Target, a carrier domain-containing protein from Dictyobacter (possibly a single domain of it): MQQTQTVSQLHYSFSVQDIQQILIDLVSAELNLKGIQGRHNFFDLGCKSLTIRTLQMQLQQQLNCTIPIITFYMHPTIEMLAQHLYRQP

Starting nanobody, numbered sequentially along the chain: QVQLVESGGGLVQPGGSLRLSCAASGFTISNYLVNWYRQVPGQGLEWVTSIGSSGTAEYADSVKGRFTVSRDNPKSTVSLQMNSLKPEDTGVYYCMAVNYPDFDDLHWGQGTQVTVSS

Modelled complex:
Amino acid sequence: MQQTQTVSQLHYSFSVQDIQQILIDLVSAELNLKGIQGRHNFFDLGCKSLTIRTLQMQLQQQLNCTIPIITFYMHPTIEMLAQHLYRQP
Amino acid sequence: QVQLVESGGGLVQPGGSLRLSCAASGFTISNYLVNWYRQVPGQGLEWVTSIGSSGTAEYADSVKGRFTVSRDNPKSTVSLQMNSLKPEDTGVYYCMAVNYPDFDDLHWGQGTQVTVSS
């Protein structure tokens, strides 16, 4: 049985590039878009509040961790969010 | 009618200051996270700052120490004091409010232009 990781432990299991690619794949699938890059802002891409909740649930499941939904609003590009989740000092 | 409206933008010289306002009508902002983003035409939105319902604020590294966000819940307003402005601060500034705890009620303003040029 695996215990859910805190955000501060993600760097043991995932690189920042891993997290960024997971996010790109999730956003691409949810919005049916191609060509998404780390610099893209969720709200420029068309994410709404329900979209952010869906991404949160999916990302928590793939990373096996708890991520406060506010984190998406305060780090609203794919690369900012990936960096934040990876580099919890 | 539910509205979020930015004001206070304008033209200013490098090193100058501006104070932006974000005013809510038709709803109370007291239980909302309020964010400021900015955008240069042809580029994506850049996060600038956020202020939680309790008044706790976070800032992008590029503005930390120069910008201060504050809220006045009785007046349903959030203010952004911008000091030591640089040309790279030029853009349209948008405020956005999203509610606690469900994060299911999200409002955008229409934006206010800030231009920093000598």
């Amino acid at each position: 049985m695996q215990q859910t990781q805190t955000v501060s432990q993600l760097h043991y299991s995932f690189s920042v590039q891993d997290i960024q690619q997971i996010l790109i794949d999730l956003v691409s699938a949810e919005l049916n878009l191609k060509g998404i890059q780390g610099r893209h802002n969720f709200f420029d891409l068309g994410c709404k509040s329900l979209t952010i909740r869906t991404l949160q649930m999916q990302l928590q499941q793939q990373l096996n961790c708890t991520i406060p939904i506010i984190t998406f609003y305060m780090h609203p590009t794919i690369e900012m969010l990936a960096q934040h989740l990876y580099r919890q000092p | 009618q539910v509205q979020l409206v930015e004001s206070g933008g304008g033209l200013v010289q490098p090193g100058g200051s501006l104070r932006l306002s974000c005013a809510a009508s038709g709803f109370t902002i007291s239980n909302y996270l309020v964010n400021w983003y900015r955008q240069v035409p042809g580029q994506g939105l850049e996060w600038v700052t956020s202020i939680g319902s309790s008044g706790t604020a976070e800032y992008a590294d590029s503005v930390k120490g120069r910008f201060t966000v504050s809220r006045d819940n009785p007046k349903s307003t959030v203010s952004l004091q911008m000091n030591s402005l640089k040309p790279e601060d030029t853009g349209v500034y948008y405020c956005m409010a999203v509610n606690y705890p469900d994060f299911d009620d999200l409002h955008w303003g229409q934006g206010t232009q800030v231009t920093v040029s000598s």

The site on the target combined a largely hydrophobic helical surface (Phe43, Ile69, Ile70, Tyr73, Met74, Met80) with the polar helix residues Ser49, Arg53 and Glu79 and the loop residues Asn41, Lys48, His75, Pro76 and Thr77. The starting nanobody met it with its CDRs and with framework residues Tyr37, Leu45, Trp47 and Trp108, and served as the running best at the outset. All structures and effects described here came from computation, and none was measured experimentally.

Changing valine 98 to leucine and aspartate 102 to glutamate, both in CDR3, gave a predicted loss. Val98 had rested against the target's Tyr73, and the backbone of Asp102 had hydrogen-bonded to the target's Arg53. Both substitutions kept the chemistry while lengthening the side chain, so crowding was possible, but the mutant had no reliable pose in which to check.

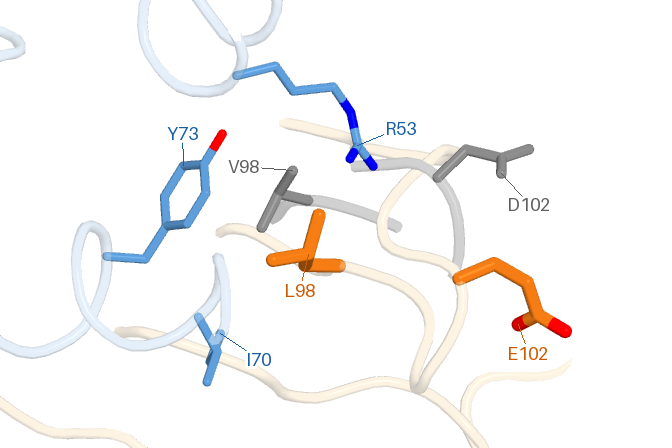
Valine 98 to leucine and aspartate 102 to glutamate near the target's Arg53, Ile70 and Tyr73, with old side chains gray, new ones orange and target residues blue. In every panel, a dashed line is a polar contact in that particular model; the discussion ignores those that don't recur across predictions.

With phenylalanine 103 to tyrosine and leucine 106 to proline, predicted binding was weaker. In CDR3, Phe103 had covered the target's Ile69, Ile70 and Tyr73, while Leu106 lay against its Ser49. A hydroxyl on that greasy patch or a proline constraining the loop could have been responsible, and the uncertain model favored neither explanation.

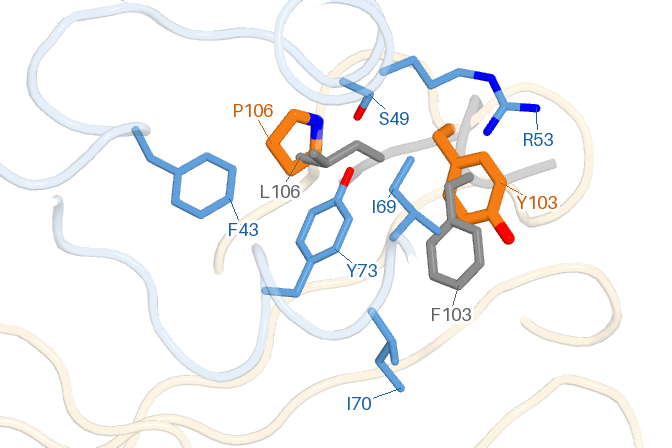
Phenylalanine 103 to tyrosine and leucine 106 to proline, with the target's Phe43, Ser49, Arg53, Ile69, Ile70 and Tyr73.

Computed binding went down for valine 98 to alanine combined with leucine 106 to valine. The original side chains had touched the target's Tyr73 and Ser49, respectively. Shortening both may have left gaps, although the complex was too uncertain to show any.

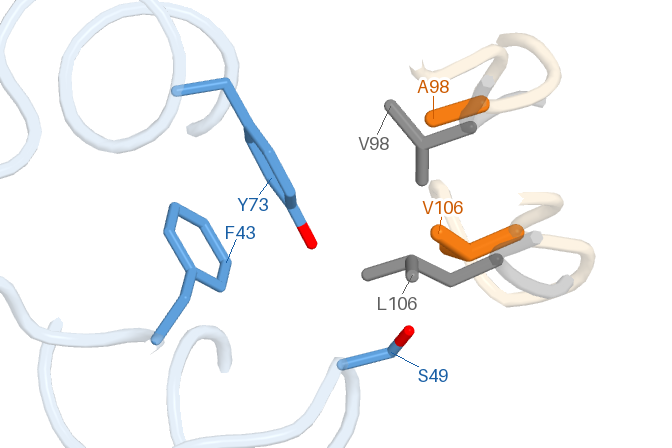
Valine 98 to alanine and leucine 106 to valine beside the target's Phe43, Ser49 and Tyr73.

Asparagine 35 to aspartate, in CDR1, was predicted to diminish binding. Asn35 had only grazed the target's Tyr73, and the mutant could not be placed with confidence. Because the two side chains are nearly the same shape, the likelier cost was a negative charge next to a hydrophobic surface.

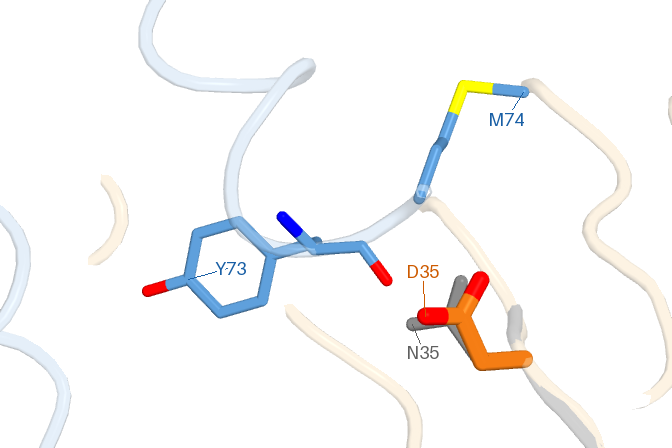
Asparagine 35 to aspartate, overlaid on the earlier pose, with the target's Tyr73 and Met74.

Leucine 33 to threonine together with valine 98 to glutamate produced a large predicted loss. Leu33 of CDR1 had packed against the target's Ile70 and Tyr73, and Val98 against the same tyrosine. No dependable pose emerged. Putting polar and charged groups in place of these hydrophobic ones probably spoiled the cover over that patch, though their shares could not be separated.

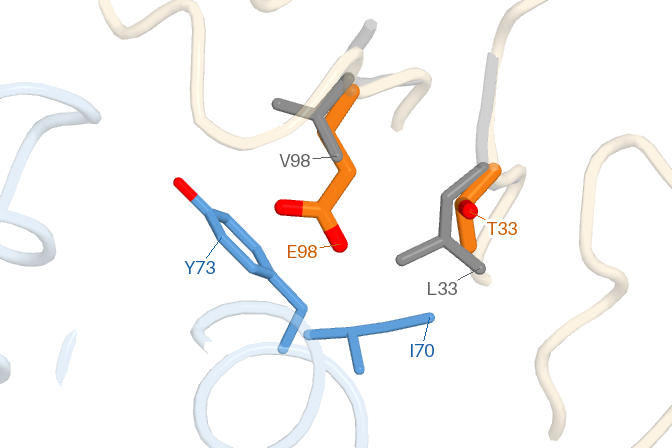
Leucine 33 to threonine and valine 98 to glutamate, overlaid on the earlier pose, with the target's Ile70 and Tyr73.

The mutant carrying phenylalanine 103 to isoleucine and leucine 106 to tryptophan had weaker predicted binding. It traded the ring on the target's Ile69, Ile70 and Tyr73 for a beta-branched side chain and brought a bulky indole to the position beside Ser49. Both residues stayed hydrophobic, which suggested a problem of shape, but the new contacts were unresolved.

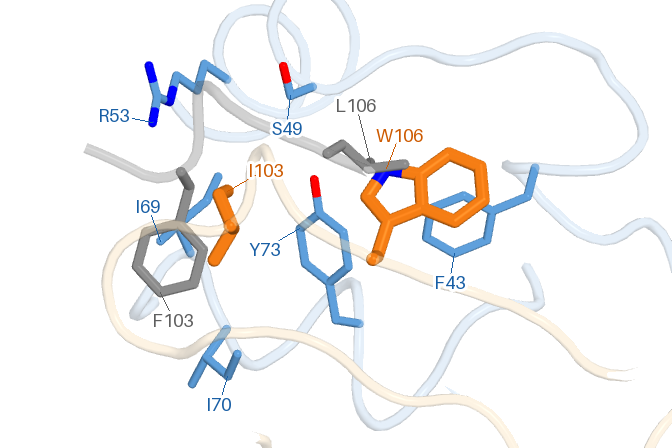
Phenylalanine 103 to isoleucine and leucine 106 to tryptophan among the target's Phe43, Ser49, Arg53, Ile69, Ile70 and Tyr73.

Serine 54 to glycine and glutamate 58 to threonine, in CDR2, left computed binding about the same. Position 54 had no lasting contact with the target in either form, and Thr58 leaned on the target's Met74 as Glu58 had. That contact apparently did not need a charge. Neither substitution was kept.

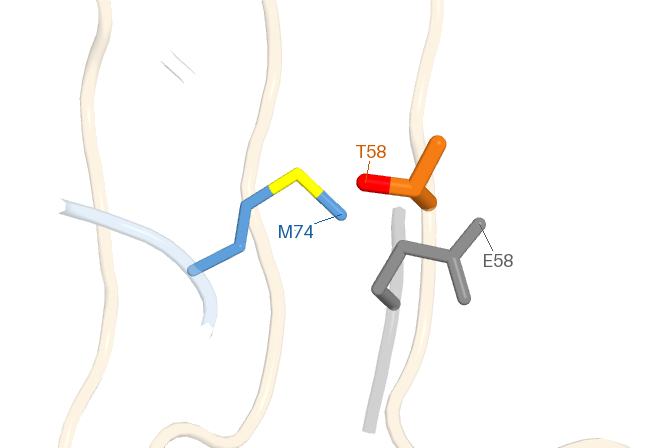
Glutamate 58 to threonine next to the target's Met74.

Predicted binding was much weaker after changing asparagine 35 to arginine. A small, neutral residue just brushing the target's Tyr73 became a long, positive one, and the model lost any well-defined pose. With the aspartate result, this suggested that the position tolerated neither charge, and that bulk might add to the cost.

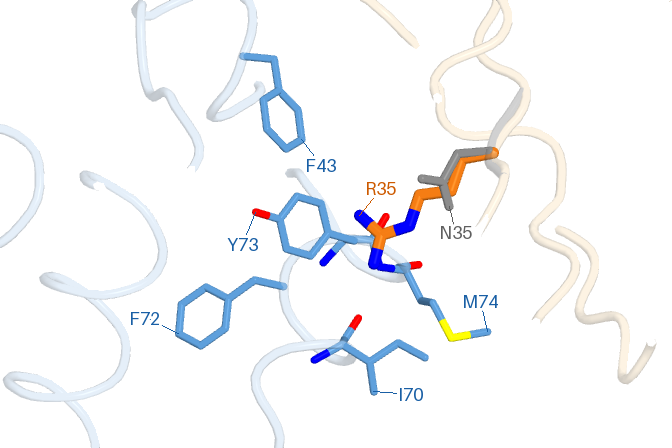
Asparagine 35 to arginine, overlaid on the earlier pose, with the target's Phe43, Ile70, Phe72, Tyr73 and Met74.

Serine 50 to glutamine, in CDR2, brought a predicted loss. The small serine had sat against the target's Met74. A longer polar side chain may not have fitted there, although no trustworthy structure of the mutant was available to confirm it.

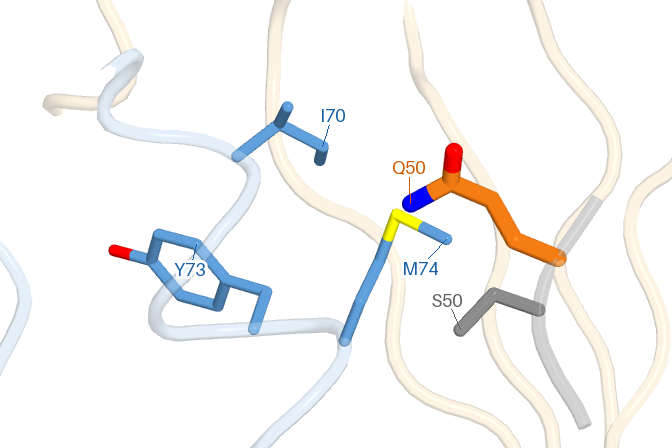
Serine 50 to glutamine near the target's Ile70, Tyr73 and Met74.

For asparagine 35 to lysine with valine 98 to isoleucine, computed binding went down sharply. Both original residues had bordered the target's Tyr73, and the mutant's placement was uncertain. The result matched the other charged replacements of Asn35, but the larger isoleucine could also have contributed.

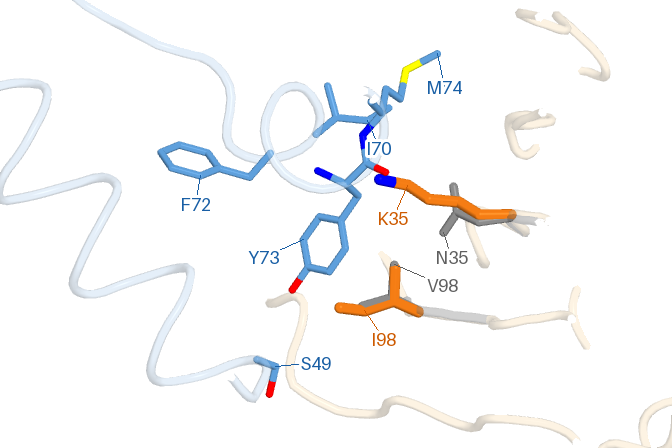
Asparagine 35 to lysine and valine 98 to isoleucine, overlaid on the earlier pose, with the target's Ser49, Ile70, Phe72, Tyr73 and Met74.

Phenylalanine 103 to tyrosine paired with leucine 106 to tyrosine was predicted to diminish binding. The substitutions put phenolic rings where nonpolar side chains had met the target's Ile69, Ile70, Tyr73 and Ser49, and no convincing pose resulted. Tyr103 had now appeared in two losses, but each time with a substitution at 106, so its own effect remained unknown.

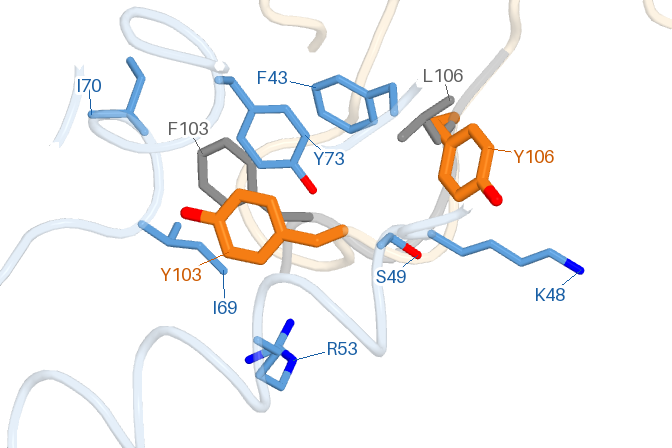
Phenylalanine 103 and leucine 106 each to tyrosine, overlaid on the earlier pose, with the target's Phe43, Lys48, Ser49, Arg53, Ile69, Ile70 and Tyr73.

Proline 101 to tyrosine, in CDR3, gave a large predicted gain and became the running best. Neither residue made steady contact with the target, but the nanobody shifted its pose. Framework Tyr37 gained a hydrogen bond to the backbone of the target's Met74 and packed against Met74 and Met80. Meanwhile the binder's Trp47 lost contact with Pro76, Glu58 with Met74, and Met96 with Tyr73. Removing the proline may have let CDR3 settle differently, an indirect effect that the contacts alone could not establish.

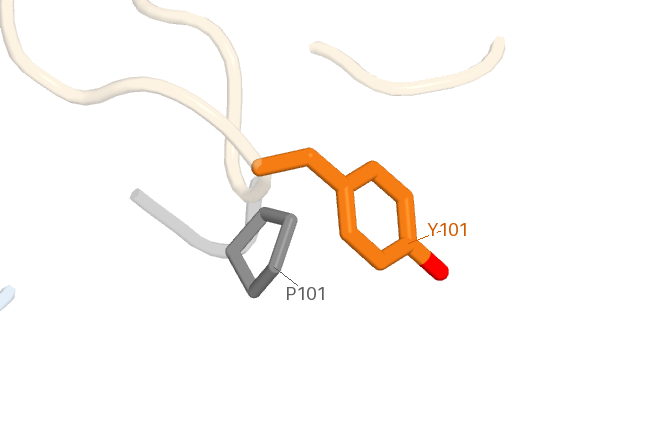
Proline 101 to tyrosine, with the old binder overlaid on the new pose and no target residue near enough to draw.

On this new background, aspartate 104 to tyrosine was predicted to diminish binding greatly. Asp104 of CDR3 had been lying against the target's Lys48 and Ser49, hydrogen-bonding to both the backbone and the side chain of the serine. A compact carboxylate suits such donors, especially beside a lysine. Tyrosine probably could not reproduce that arrangement, and the mutant had no reliable pose.

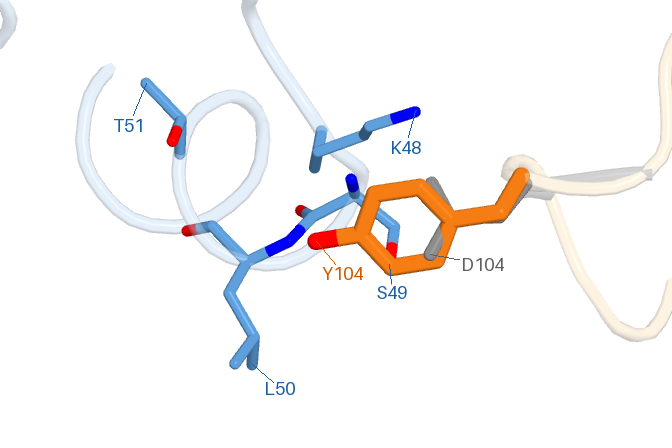
Aspartate 104 to tyrosine, overlaid on the earlier pose, with the target's Lys48, Ser49, Leu50 and Thr51.

Predicted binding was stronger with alanine 57 to threonine and phenylalanine 103 to leucine, and both were carried into the running best. Position 57, in CDR2, made no sustained target contact before or after. Leu103 held on to the target's Ile69 and Tyr73 but gave up Ile70, while the binder's Met96 regained its contact with Tyr73. The smaller side chain may have allowed closer seating, although neither substitution was tested alone.

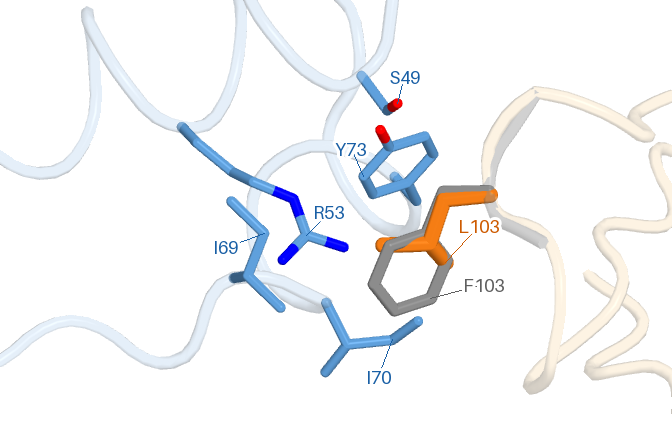
Phenylalanine 103 to leucine, with the target's Ser49, Arg53, Ile69, Ile70 and Tyr73.

Aspartate 104 to isoleucine plus leucine 106 to phenylalanine led to a large predicted loss. Isoleucine had no side-chain acceptor to replace the hydrogen bonds from Asp104 to the target's Ser49. Leu106, which by now packed on the target's Phe43, also became bulkier. The lost polar bonds seemed a sufficient explanation, but the poorly defined complex left the phenylalanine's role open.

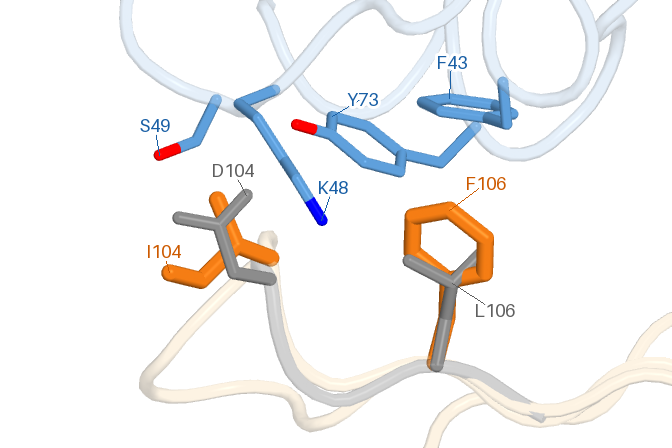
Aspartate 104 to isoleucine and leucine 106 to phenylalanine, overlaid on the earlier pose, with the target's Phe43, Lys48, Ser49 and Tyr73.

Threonine 56 to serine made essentially no difference to predicted binding. Neither version of this CDR2 residue engaged the target consistently, so losing a methyl group presumably mattered little. The running best kept its threonine.

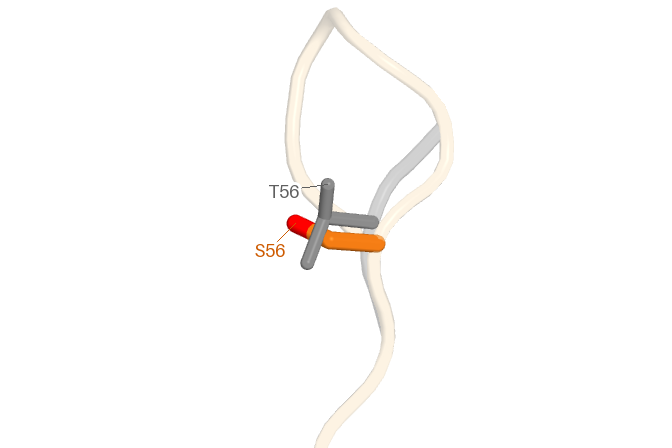
Threonine 56 to serine, with no target residue close enough to be shown.

Computed binding fell steeply with leucine 106 to proline, this time as a single substitution. Leucine had supplied a nonpolar partner for the target's Phe43. Proline is shorter and restricts the backbone, so it may have both removed that contact and distorted CDR3, though the mutant's structure was too uncertain to tell.

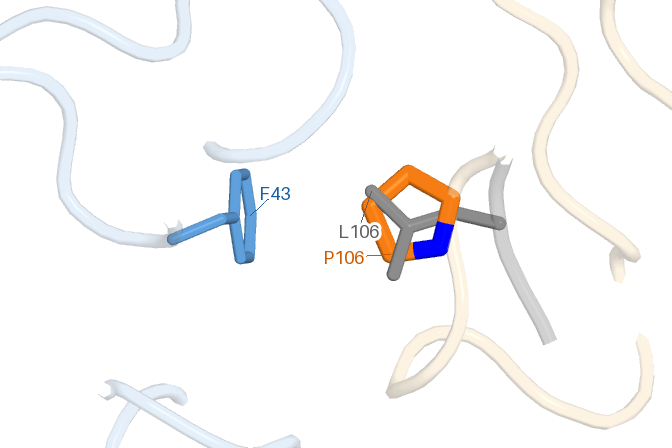
Leucine 106 to proline, overlaid on the earlier pose, beside the target's Phe43.

Aspartate 104 to arginine resulted in much weaker predicted binding. It replaced the acceptor for the target's Ser49 with a long donor and put a positive charge near Lys48, and no credible pose remained. Aromatic, aliphatic and basic replacements had all fared poorly, pointing to the loss of the carboxylate as their shared cost.

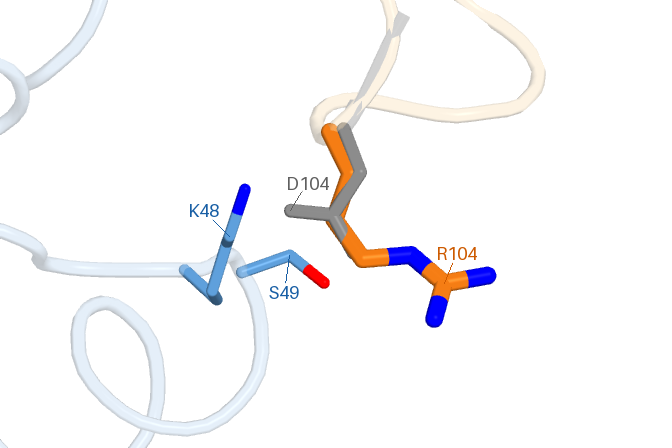
Aspartate 104 to arginine, overlaid on the earlier pose, with the target's Lys48 and Ser49.

The best design overall carried alanine 57 to threonine, proline 101 to tyrosine and phenylalanine 103 to leucine: QVQLVESGGGLVQPGGSLRLSCAASGFTISNYLVNWYRQVPGQGLEWVTSIGSSGTTEYADSVKGRFTVSRDNPKSTVSLQMNSLKPEDTGVYYCMAVNYYDLDDLHWGQGTQVTVSS

Its predicted binding was much stronger than that of the starting nanobody, and its interface was modelled with moderate confidence.

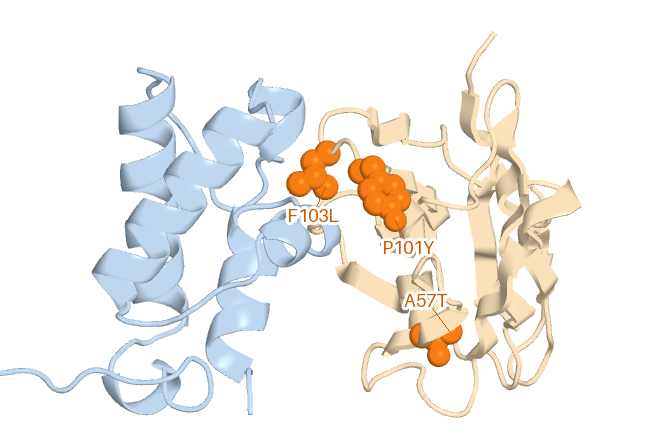
The whole final complex, with the target pale blue, the binder pale orange and the side chains that differ from the start as orange spheres.

Against this target, the predictions favored nonpolar cover for the patch at Ile69, Ile70 and Tyr73, supplied by the binder's Leu33, Met96, Val98 and Leu103. They also favored a small acidic residue at binder position 104, facing Lys48 and Ser49, and leucine at 106, against Phe43. The framework carried the rest, although it was not varied: Tyr37 hydrogen-bonded to the backbone of the target's Tyr73 and Met74 and packed on Met74, Pro76 and Met80, while Leu45 met Thr77 and Met80, Trp47 met His75, and Trp108 met Pro76. Tyrosine was preferred to proline at 101, apparently through its effect on the pose.

The predictions argued against charge at binder position 35, glutamine at 50, proline at 106 and giving up Asp104. Every mutant that altered Val98 or Leu106 also lost predicted binding, though nearly all carried a second substitution. The changes tried at CDR2 positions 54, 56 and 58 made little computed difference.